# A nanobody against a DUF4911 domain

Our target is a DUF4911 domain-containing protein from a Deltaproteobacteria bacterium. The site is a face of beta strands, where hydrophobic side chains lie among charged ones, together with the adjoining loops.

Target sequence: MEKTVVFLVRLRKKDDIAFFNFILESYEGLGVSTILDPKEGLVKLEVPEGLEEEAREFLMGLKGEMDLEWSKL

Starting nanobody: QVQLQESGGGLVEAGGSLRLSCLGSGLTLSDYLMGWFRQAPGKEREFVASINSSGSRTNYADSVKGRFTISRDNAKNTVYLQMSSLKPEDTAVYYCAGQDSGRNFVWGQGTQVTVSS

Here is the predicted structure of the unmutated complex.
Amino acid sequence: MEKTVVFLVRLRKKDDIAFFNFILESYEGLGVSTILDPKEGLVKLEVPEGLEEEAREFLMGLKGEMDLEWSKL
Amino acid sequence: QVQLQESGGGLVEAGGSLRLSCLGSGLTLSDYLMGWFRQAPGKEREFVASINSSGSRTNYADSVKGRFTISRDNAKNTVYLQMSSLKPEDTAVYYCAGQDSGRNFVWGQGTQVTVSS
Repeated sequence: MEKTVVFLVRLRKKDDIAFFNFILESYEGLGVSTILDPKEGLVKLEVPEGLEEEAREFLMGLKGEMDLEWSKL
Repeated sequence: QVQLQESGGGLVEAGGSLRLSCLGSGLTLSDYLMGWFRQAPGKEREFVASINSSGSRTNYADSVKGRFTISRDNAKNTVYLQMSSLKPEDTAVYYCAGQDSGRNFVWGQGTQVTVSS
């Protein structure tokens, strides 16, 4: 898989980055996160192009559990 | 209706400088985490810099550290990106973005920066 899709994610609460990354690891191969601004909770999520829908489901599910907003880049 | 409007892009020689502006309209930017992103042809949009609502903290992508400075003037409802020591690889459309709790991300329309060698 050569191309990725990228999501910008904002996590508003303290420690939600760690929780986000912990849950992401349980979805083997879904994507790689990079912290862009640790104190403001800005993270990028890179996902193989073929897994875009799975990534959207992941983000939508987490949005129900934490103060999370996202935008596809 | 445009809520964020970038300006200041253009053509510049390598080593030169540009200052981008992002004006809020119908948004009070002082409540927002603000950032700059860029997208080169054939590439994904990438993070460049961010600044918190008060302006007390900034963050930068490694590729621009020491060359670019993000700032804000909340009285003018405006965010800036001062770019210096520009390189051809900085050529991209630059987008302003903002986020505040419980709201969707807001994006500008982009401004083209072209750095010639």

Residues are numbered sequentially along each chain, without an antibody numbering scheme. Every structure and binding outcome here is computed, and nothing has been measured.

At the outset, the nanobody's framework residues Phe37, Phe47 and Trp107 cover the target's Leu8, Leu36, Leu42 and Leu73. CDR1 contributes Leu33, CDR2 faces the target's Asp37 to Glu40, and CDR3 runs past its Arg10, Arg12 and Glu69. We compare each candidate with the parent, meaning the best design so far.

## The strand face and its borders

We begin with Leu33→Lys/Phe105→Leu, which is predicted to diminish binding greatly. In the parent, Leu33 rests against the target's Arg10 and Glu40, while Phe105 spreads over its Leu8, Arg10, Leu42, Glu69, Trp70 and Ser71. The candidate has no reliable placement on the target. Lysine brings positive charge near Arg10 and leucine covers less surface than a ring, so either could be responsible.

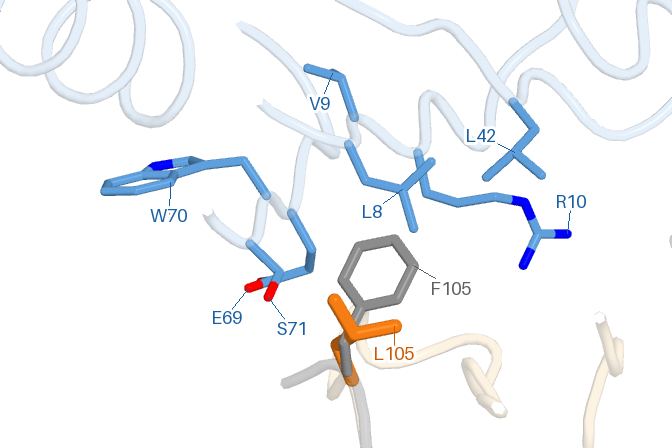
Phe105→Leu, overlaid on the parent's pose near target Leu8, Arg10 and Leu42, with the old side chain gray, the new one orange and target residues blue. Each close-up shows one of several predicted models, with close polar atoms joined by dashes; the text counts only contacts that most of the models share.

Engineered into the parent, Leu33→Asp/Asn52→Gln/Phe105→Leu sharply loosens predicted binding. Again the pose is uncertain. Aspartate might suit the target's Arg10, but it would also face Glu40, which the binder's Asn52 touches too. With the ring at 105 also missing, we cannot separate the causes.

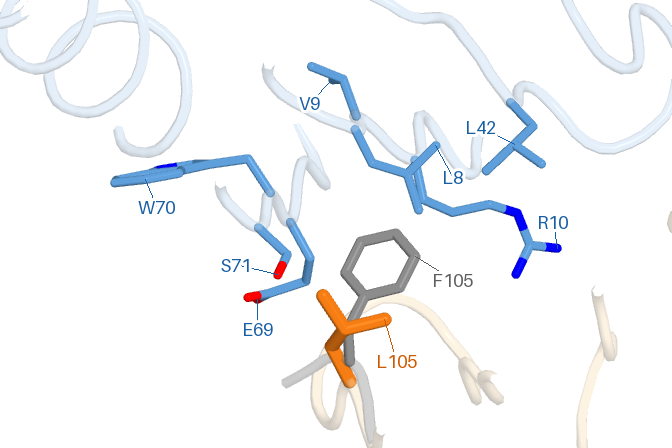
Phe105→Leu, overlaid on the parent's pose beside target Leu8, Leu42 and Trp70.

Leu33→Trp/Gly102→Asn/Phe105→Met is computed to be strongly unfavorable for binding. No dependable complex emerges. Tryptophan may be too bulky beside the target's Arg10 and Glu40, and methionine lacks phenylalanine's flat face. Gly102 only grazes the target's Asp67 and Glu69, though replacing it could restrict the loop.

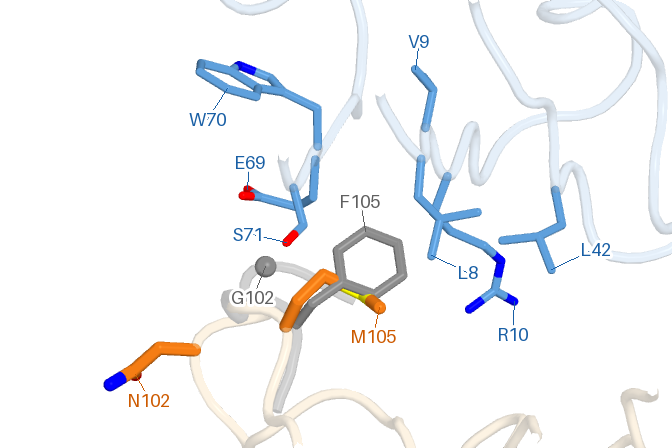
Phe105→Met and Gly102→Asn, overlaid on the parent's pose near target Leu8, Arg10 and Glu69.

The Ser50→Tyr/Ser101→Tyr candidate, modelled with the target, is seemingly a much weaker binder. Both serines make hydrogen bonds in the parent, Ser50 to the target's Asp37 and Ser101 to its Asp67. Tyrosine keeps a hydroxyl but holds it much farther out, which may explain why no convincing pose remains.

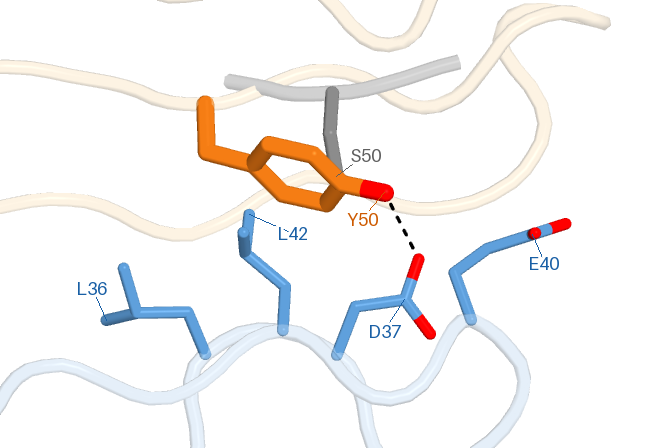
Ser50→Tyr beside target Leu36, Asp37, Glu40 and Leu42.

Now take Arg57→Asn/Phe105→Leu, where predicted binding falls steeply. Asparagine cannot reproduce Arg57's salt bridges to the target's Asp37 and Glu40, and the candidate cannot be placed with confidence. Every candidate lacking Phe105 so far has fared this way, which suggests the ring matters, although it is never replaced alone.

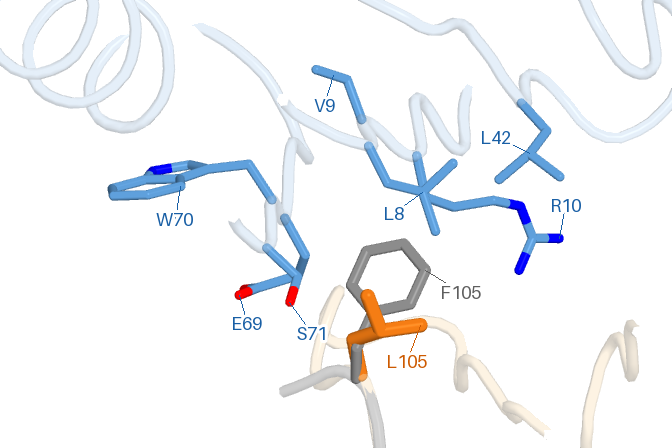
Phe105→Leu, overlaid on the parent's pose among target Leu8, Arg10, Leu42 and Ser71.

## Around the target's Pro38 and Glu69

In the parent, Asn59→Tyr/Asn104→Gly tightens predicted binding. Asn59 touches only the target's Asp37, whereas tyrosine also reaches Pro38, and aromatic rings often stack well on proline. Position 104 just brushes the target's Glu69 before and after. The new contact is a plausible explanation, though glycine may also help the loop turn. This candidate becomes the parent, with both replacements carried forward.

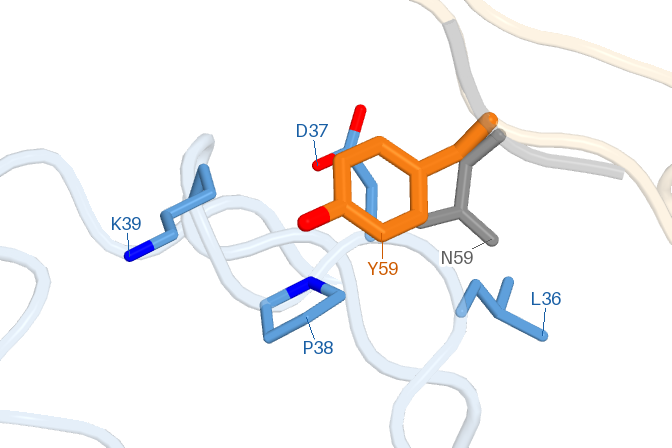
Asn59→Tyr beside target Leu36, Asp37, Pro38 and Lys39.

Leu33→Pro/Tyr59→Leu/Gly104→Glu is expected to be highly unfavorable for binding. The model finds no trustworthy pose. Proline constrains the CDR1 backbone, leucine gives up the ring against the target's Pro38, and glutamate brings like charge toward its Glu69. Any of these might contribute.

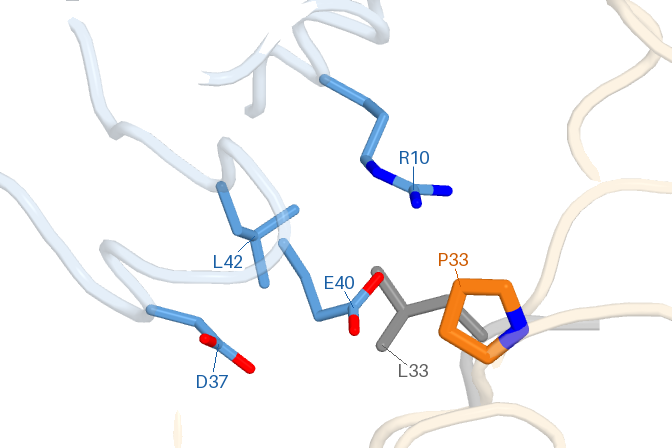
Leu33→Pro, overlaid on the parent's pose near target Arg10, Asp37, Glu40 and Leu42.

The modelled Gly102→Lys/Gly104→Arg candidate appears to bind far more weakly. Positive charges look like natural partners for the target's Asp67 and Glu69, yet the pose becomes unreliable. The glycines hardly touch the target, so lost contacts do not explain this. Perhaps CDR3 needs their flexibility or their small size.

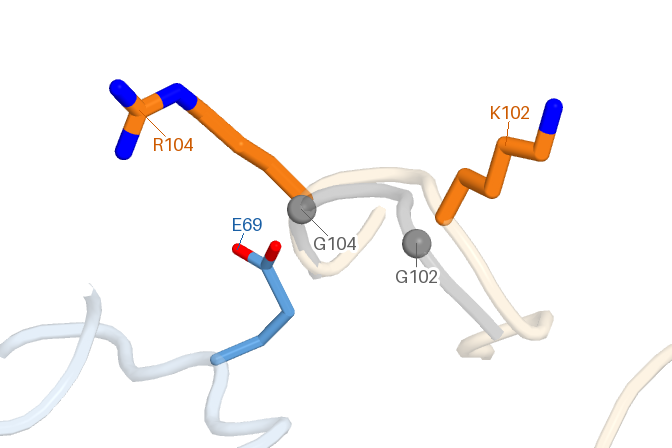
Gly102→Lys and Gly104→Arg near target Glu69.

Next comes Tyr59→Asn/Gln99→Arg, and computed binding is greatly diminished. The parent's Gln99 hydrogen-bonds to the target's Arg10 and lies against Glu69, so arginine here would confront another arginine. The candidate has no settled pose. Since the starting design docks with Asn59, suspicion falls mainly on position 99.

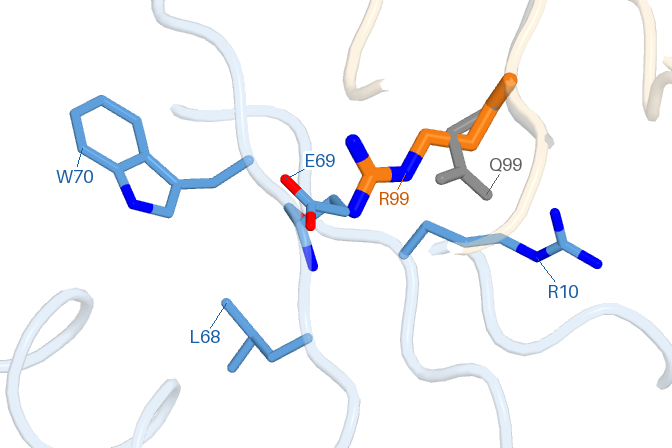
Gln99→Arg, overlaid on the parent's pose beside target Arg10, Glu69 and Trp70.

Introducing Tyr59→Gln/Ser101→Gly loosens predicted binding, plainly but not drastically. Glutamine keeps contact with the target's Asp37 and loses Pro38. Position 101, by now only skimming the target's Arg12 and Asp67, stays marginal. The binder gains a salt bridge from Arg57 to Asp37 and a backbone hydrogen bond from Gln99 to Arg10, but these apparently do not compensate. That fits a useful role for the ring at 59.

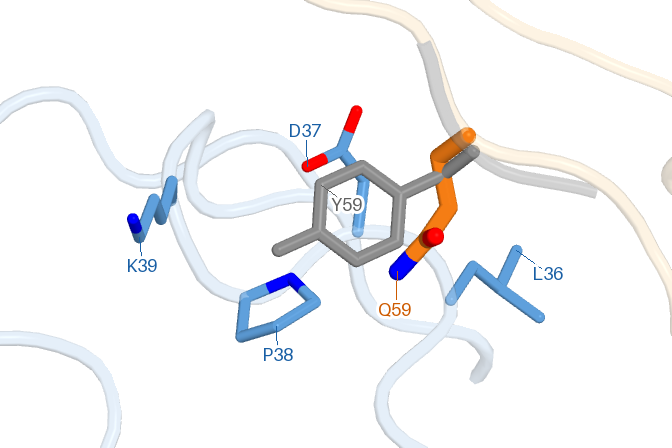
Tyr59→Gln beside target Asp37, Pro38 and Lys39.

Tyr59→Trp/Phe105→Pro is predicted to be very unfavorable for binding. Proline cannot match Phe105's reach across the strands and may bend CDR3. With no credible pose, we cannot tell whether tryptophan alone would suit the target's Pro38.

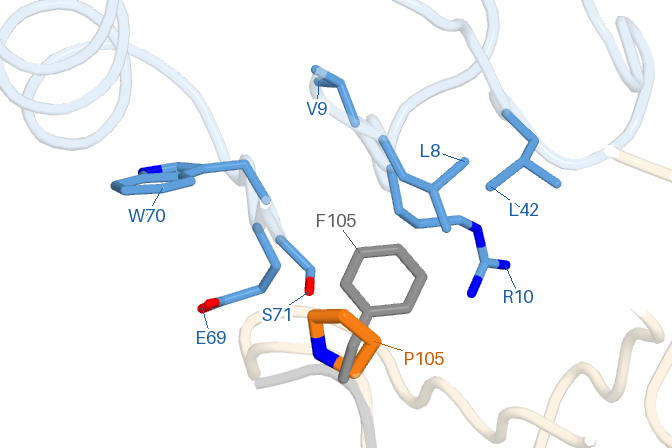
Phe105→Pro, overlaid on the parent's pose near target Leu8, Leu42 and Trp70.

In the model, Asn52→Ser/Tyr59→Asn/Gln99→Ala is seemingly a far poorer binder. All three side chains shrink, at positions that meet the target's Glu40, Pro38 and Arg10 respectively, and the placement becomes doubtful. Alanine cannot make glutamine's side-chain hydrogen bonds, so removing a partner for Arg10 may be part of the cost.

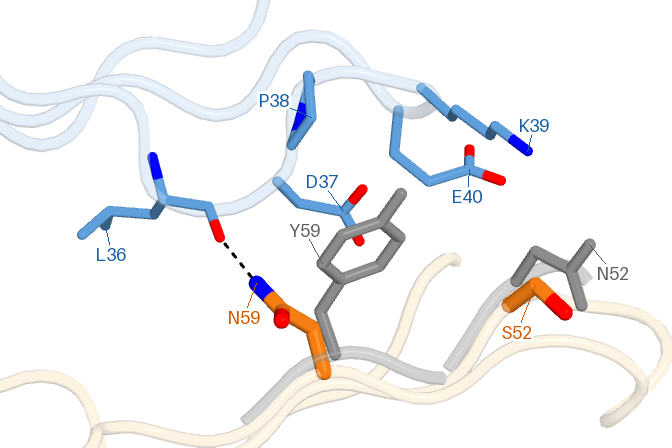
Tyr59→Asn and Asn52→Ser along the target stretch from Leu36 to Glu40.

## CDR1 against the target's Arg10 and Glu40

Consider Leu33→Glu/Tyr59→Gln, for which predicted binding drops sharply. We have seen Gln59 in a candidate that stays docked, whereas this one has no clear pose. That points toward Glu33, which swaps a nonpolar contact for a negative charge next to the target's Glu40.

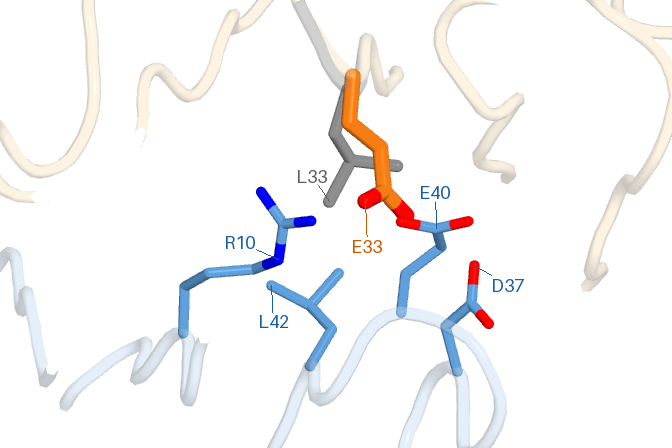
Leu33→Glu, overlaid on the parent's pose near target Arg10 and Glu40.

Built into the parent, Leu33→Gln/Arg103→His greatly loosens computed binding. Arg103 has only a glancing contact with the target's Glu69. Glutamine is uncharged, yet the complex is again uncertain. Leucine may suit position 33 because it can lie against the nonpolar stems of the target's Arg10 and Glu40, though histidine's effect is not separated.

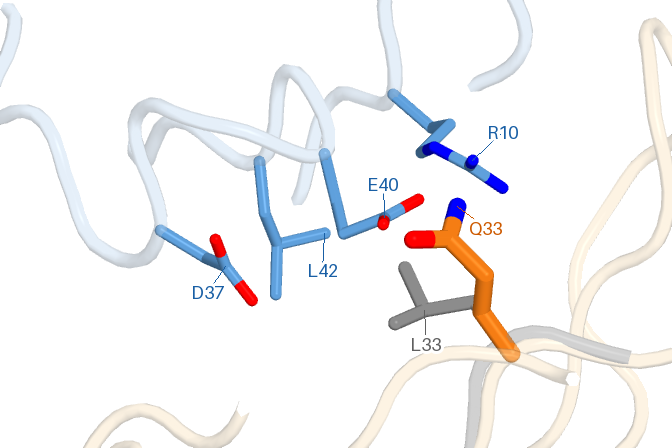
Leu33→Gln, overlaid on the parent's pose beside target Arg10, Glu40 and Leu42.

Leu33→Ile/Gly104→Asn is strongly unfavorable for predicted binding. Asn104 merely restores the starting residue near the target's Glu69, so isoleucine is the likelier reason that no firm pose appears. It is as hydrophobic as leucine but branches closer to the backbone, which suggests that shape matters here as well.

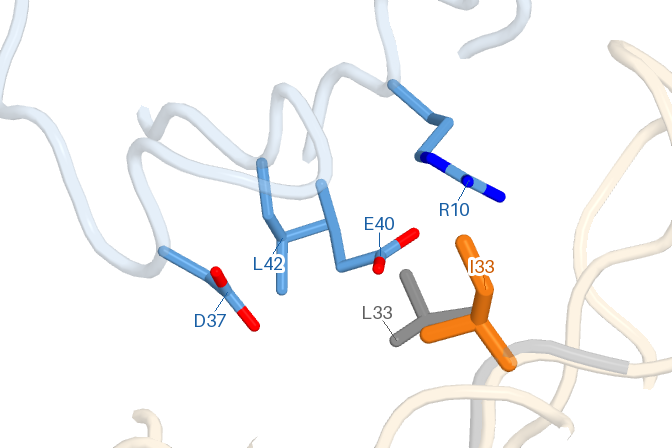
Leu33→Ile, overlaid on the parent's pose near target Arg10, Asp37 and Glu40.

## The target's loops at Lys39 and Arg12

The Tyr59→Asp/Gly102→Leu candidate, as modelled, looks a much weaker binder. Aspartate removes the ring from the target's Pro38 and sets a negative charge beside Asp37, while leucine takes away a CDR3 glycine. Either could account for the lack of a dependable pose.

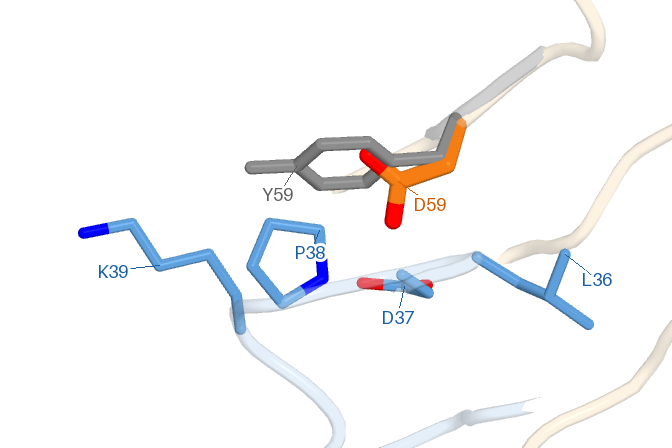
Tyr59→Asp, overlaid on the parent's pose beside target Asp37, Pro38 and Lys39.

We turn to Arg57→Gly/Ser101→Asp/Arg103→Asn, which enhances predicted binding. In this parent, Arg57 no longer forms its original salt bridges and simply lies against the target's Lys39, a like charge. Glycine gives up that contact. Asp101 turns a faint contact into a salt bridge with the target's Arg12, despite the nearby Asp67, and position 103 still only brushes Glu69. Better charge matching is a reasonable inference, but no single replacement can take the credit. All three pass into the new parent.

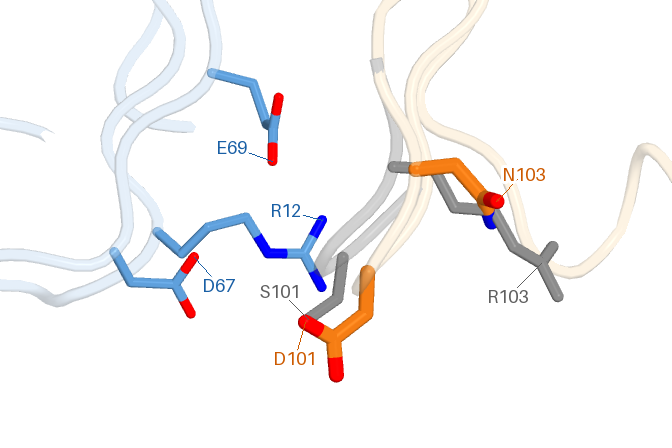
Ser101→Asp and Arg103→Asn near target Arg12, Asp67 and Glu69.

Added to this parent, Asn52→Asp/Gly57→Ser tightens computed binding. Asp52 keeps asparagine's contact with the target's Glu40 and gains a salt bridge to Lys39, although it now sits close to Glu40's like charge. Ser57 restores contact with Lys39 without bringing back a positive charge. Together they seem to accommodate that lysine better, and both are carried forward.

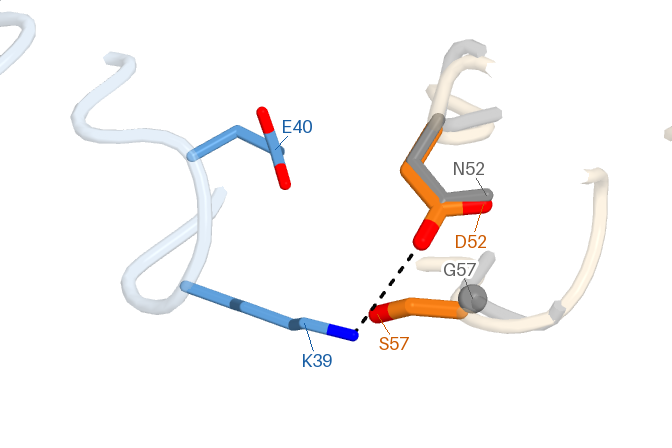
Asn52→Asp and Gly57→Ser beside target Lys39 and Glu40.

Leu33→Met/Asp52→Tyr/Gly104→Pro is predicted to be highly unfavorable for binding. Here we have a pose to inspect. Met33 keeps the target's Arg10 and Glu40 and adds Leu42, and Tyr59 gains Leu36. But Tyr52 loses the salt bridge to Lys39 and scarcely reaches Glu40, and Ser57 loses Lys39 too. Pro104 stays peripheral but may stiffen CDR3. The extra hydrophobic contacts apparently cannot offset these changes.

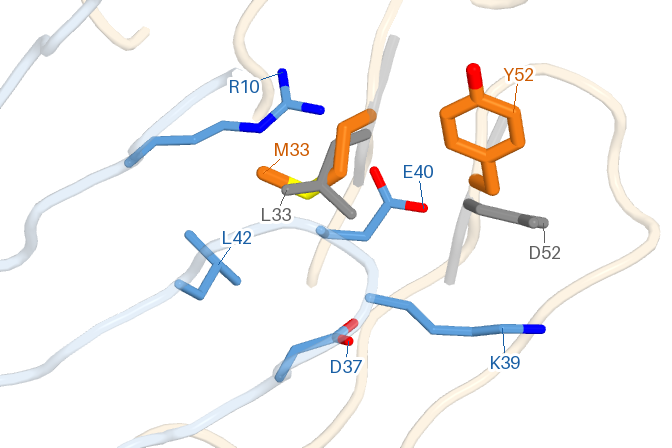
Leu33→Met and Asp52→Tyr near target Arg10, Lys39, Glu40 and Leu42.

## The whole interface

The best design overall carries Asn52→Asp/Arg57→Ser/Asn59→Tyr/Ser101→Asp/Arg103→Asn/Asn104→Gly relative to the start. It is predicted to bind far better than the starting nanobody, and its modelled interface is confident.

Final nanobody: QVQLQESGGGLVEAGGSLRLSCLGSGLTLSDYLMGWFRQAPGKEREFVASIDSSGSSTYYADSVKGRFTISRDNAKNTVYLQMSSLKPEDTAVYYCAGQDDGNGFVWGQGTQVTVSS

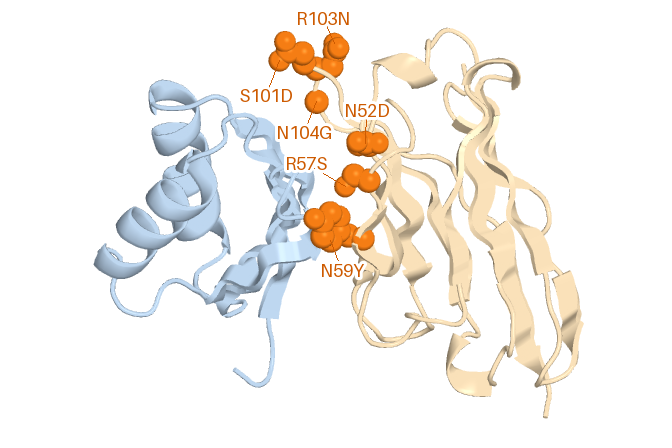
The whole final complex, with the target pale blue, the binder pale orange and side chains that differ from the start as orange spheres.

So what does this target want? The predictions favor an aromatic cover for its strands: the binder's Phe105 over Leu8, Arg10 and Leu42, flanked by framework Phe37, Phe47 and Trp107, which are never varied here. They favor keeping leucine at binder position 33, against the target's Arg10 and Glu40, and the hydrogen-bonding Gln99 and Ser50 opposite Arg10 and Asp37.

At the rim, they favor tyrosine at binder position 59 against the target's Pro38, aspartate at 52 paired with Lys39, and a small neutral residue at 57. Aspartate at 101 suits the target's Arg12, although the final model shows packing there without the salt bridge. Glycines at 102 and 104 seem useful despite making little contact.

The predictions argue against losing the rings at 59 and 105, putting charged, polar or differently shaped residues at 33, bringing positive charge toward the target's Arg10, and crowding the small residues of CDR3. Because the replacements always come in groups, each of these preferences remains an inference.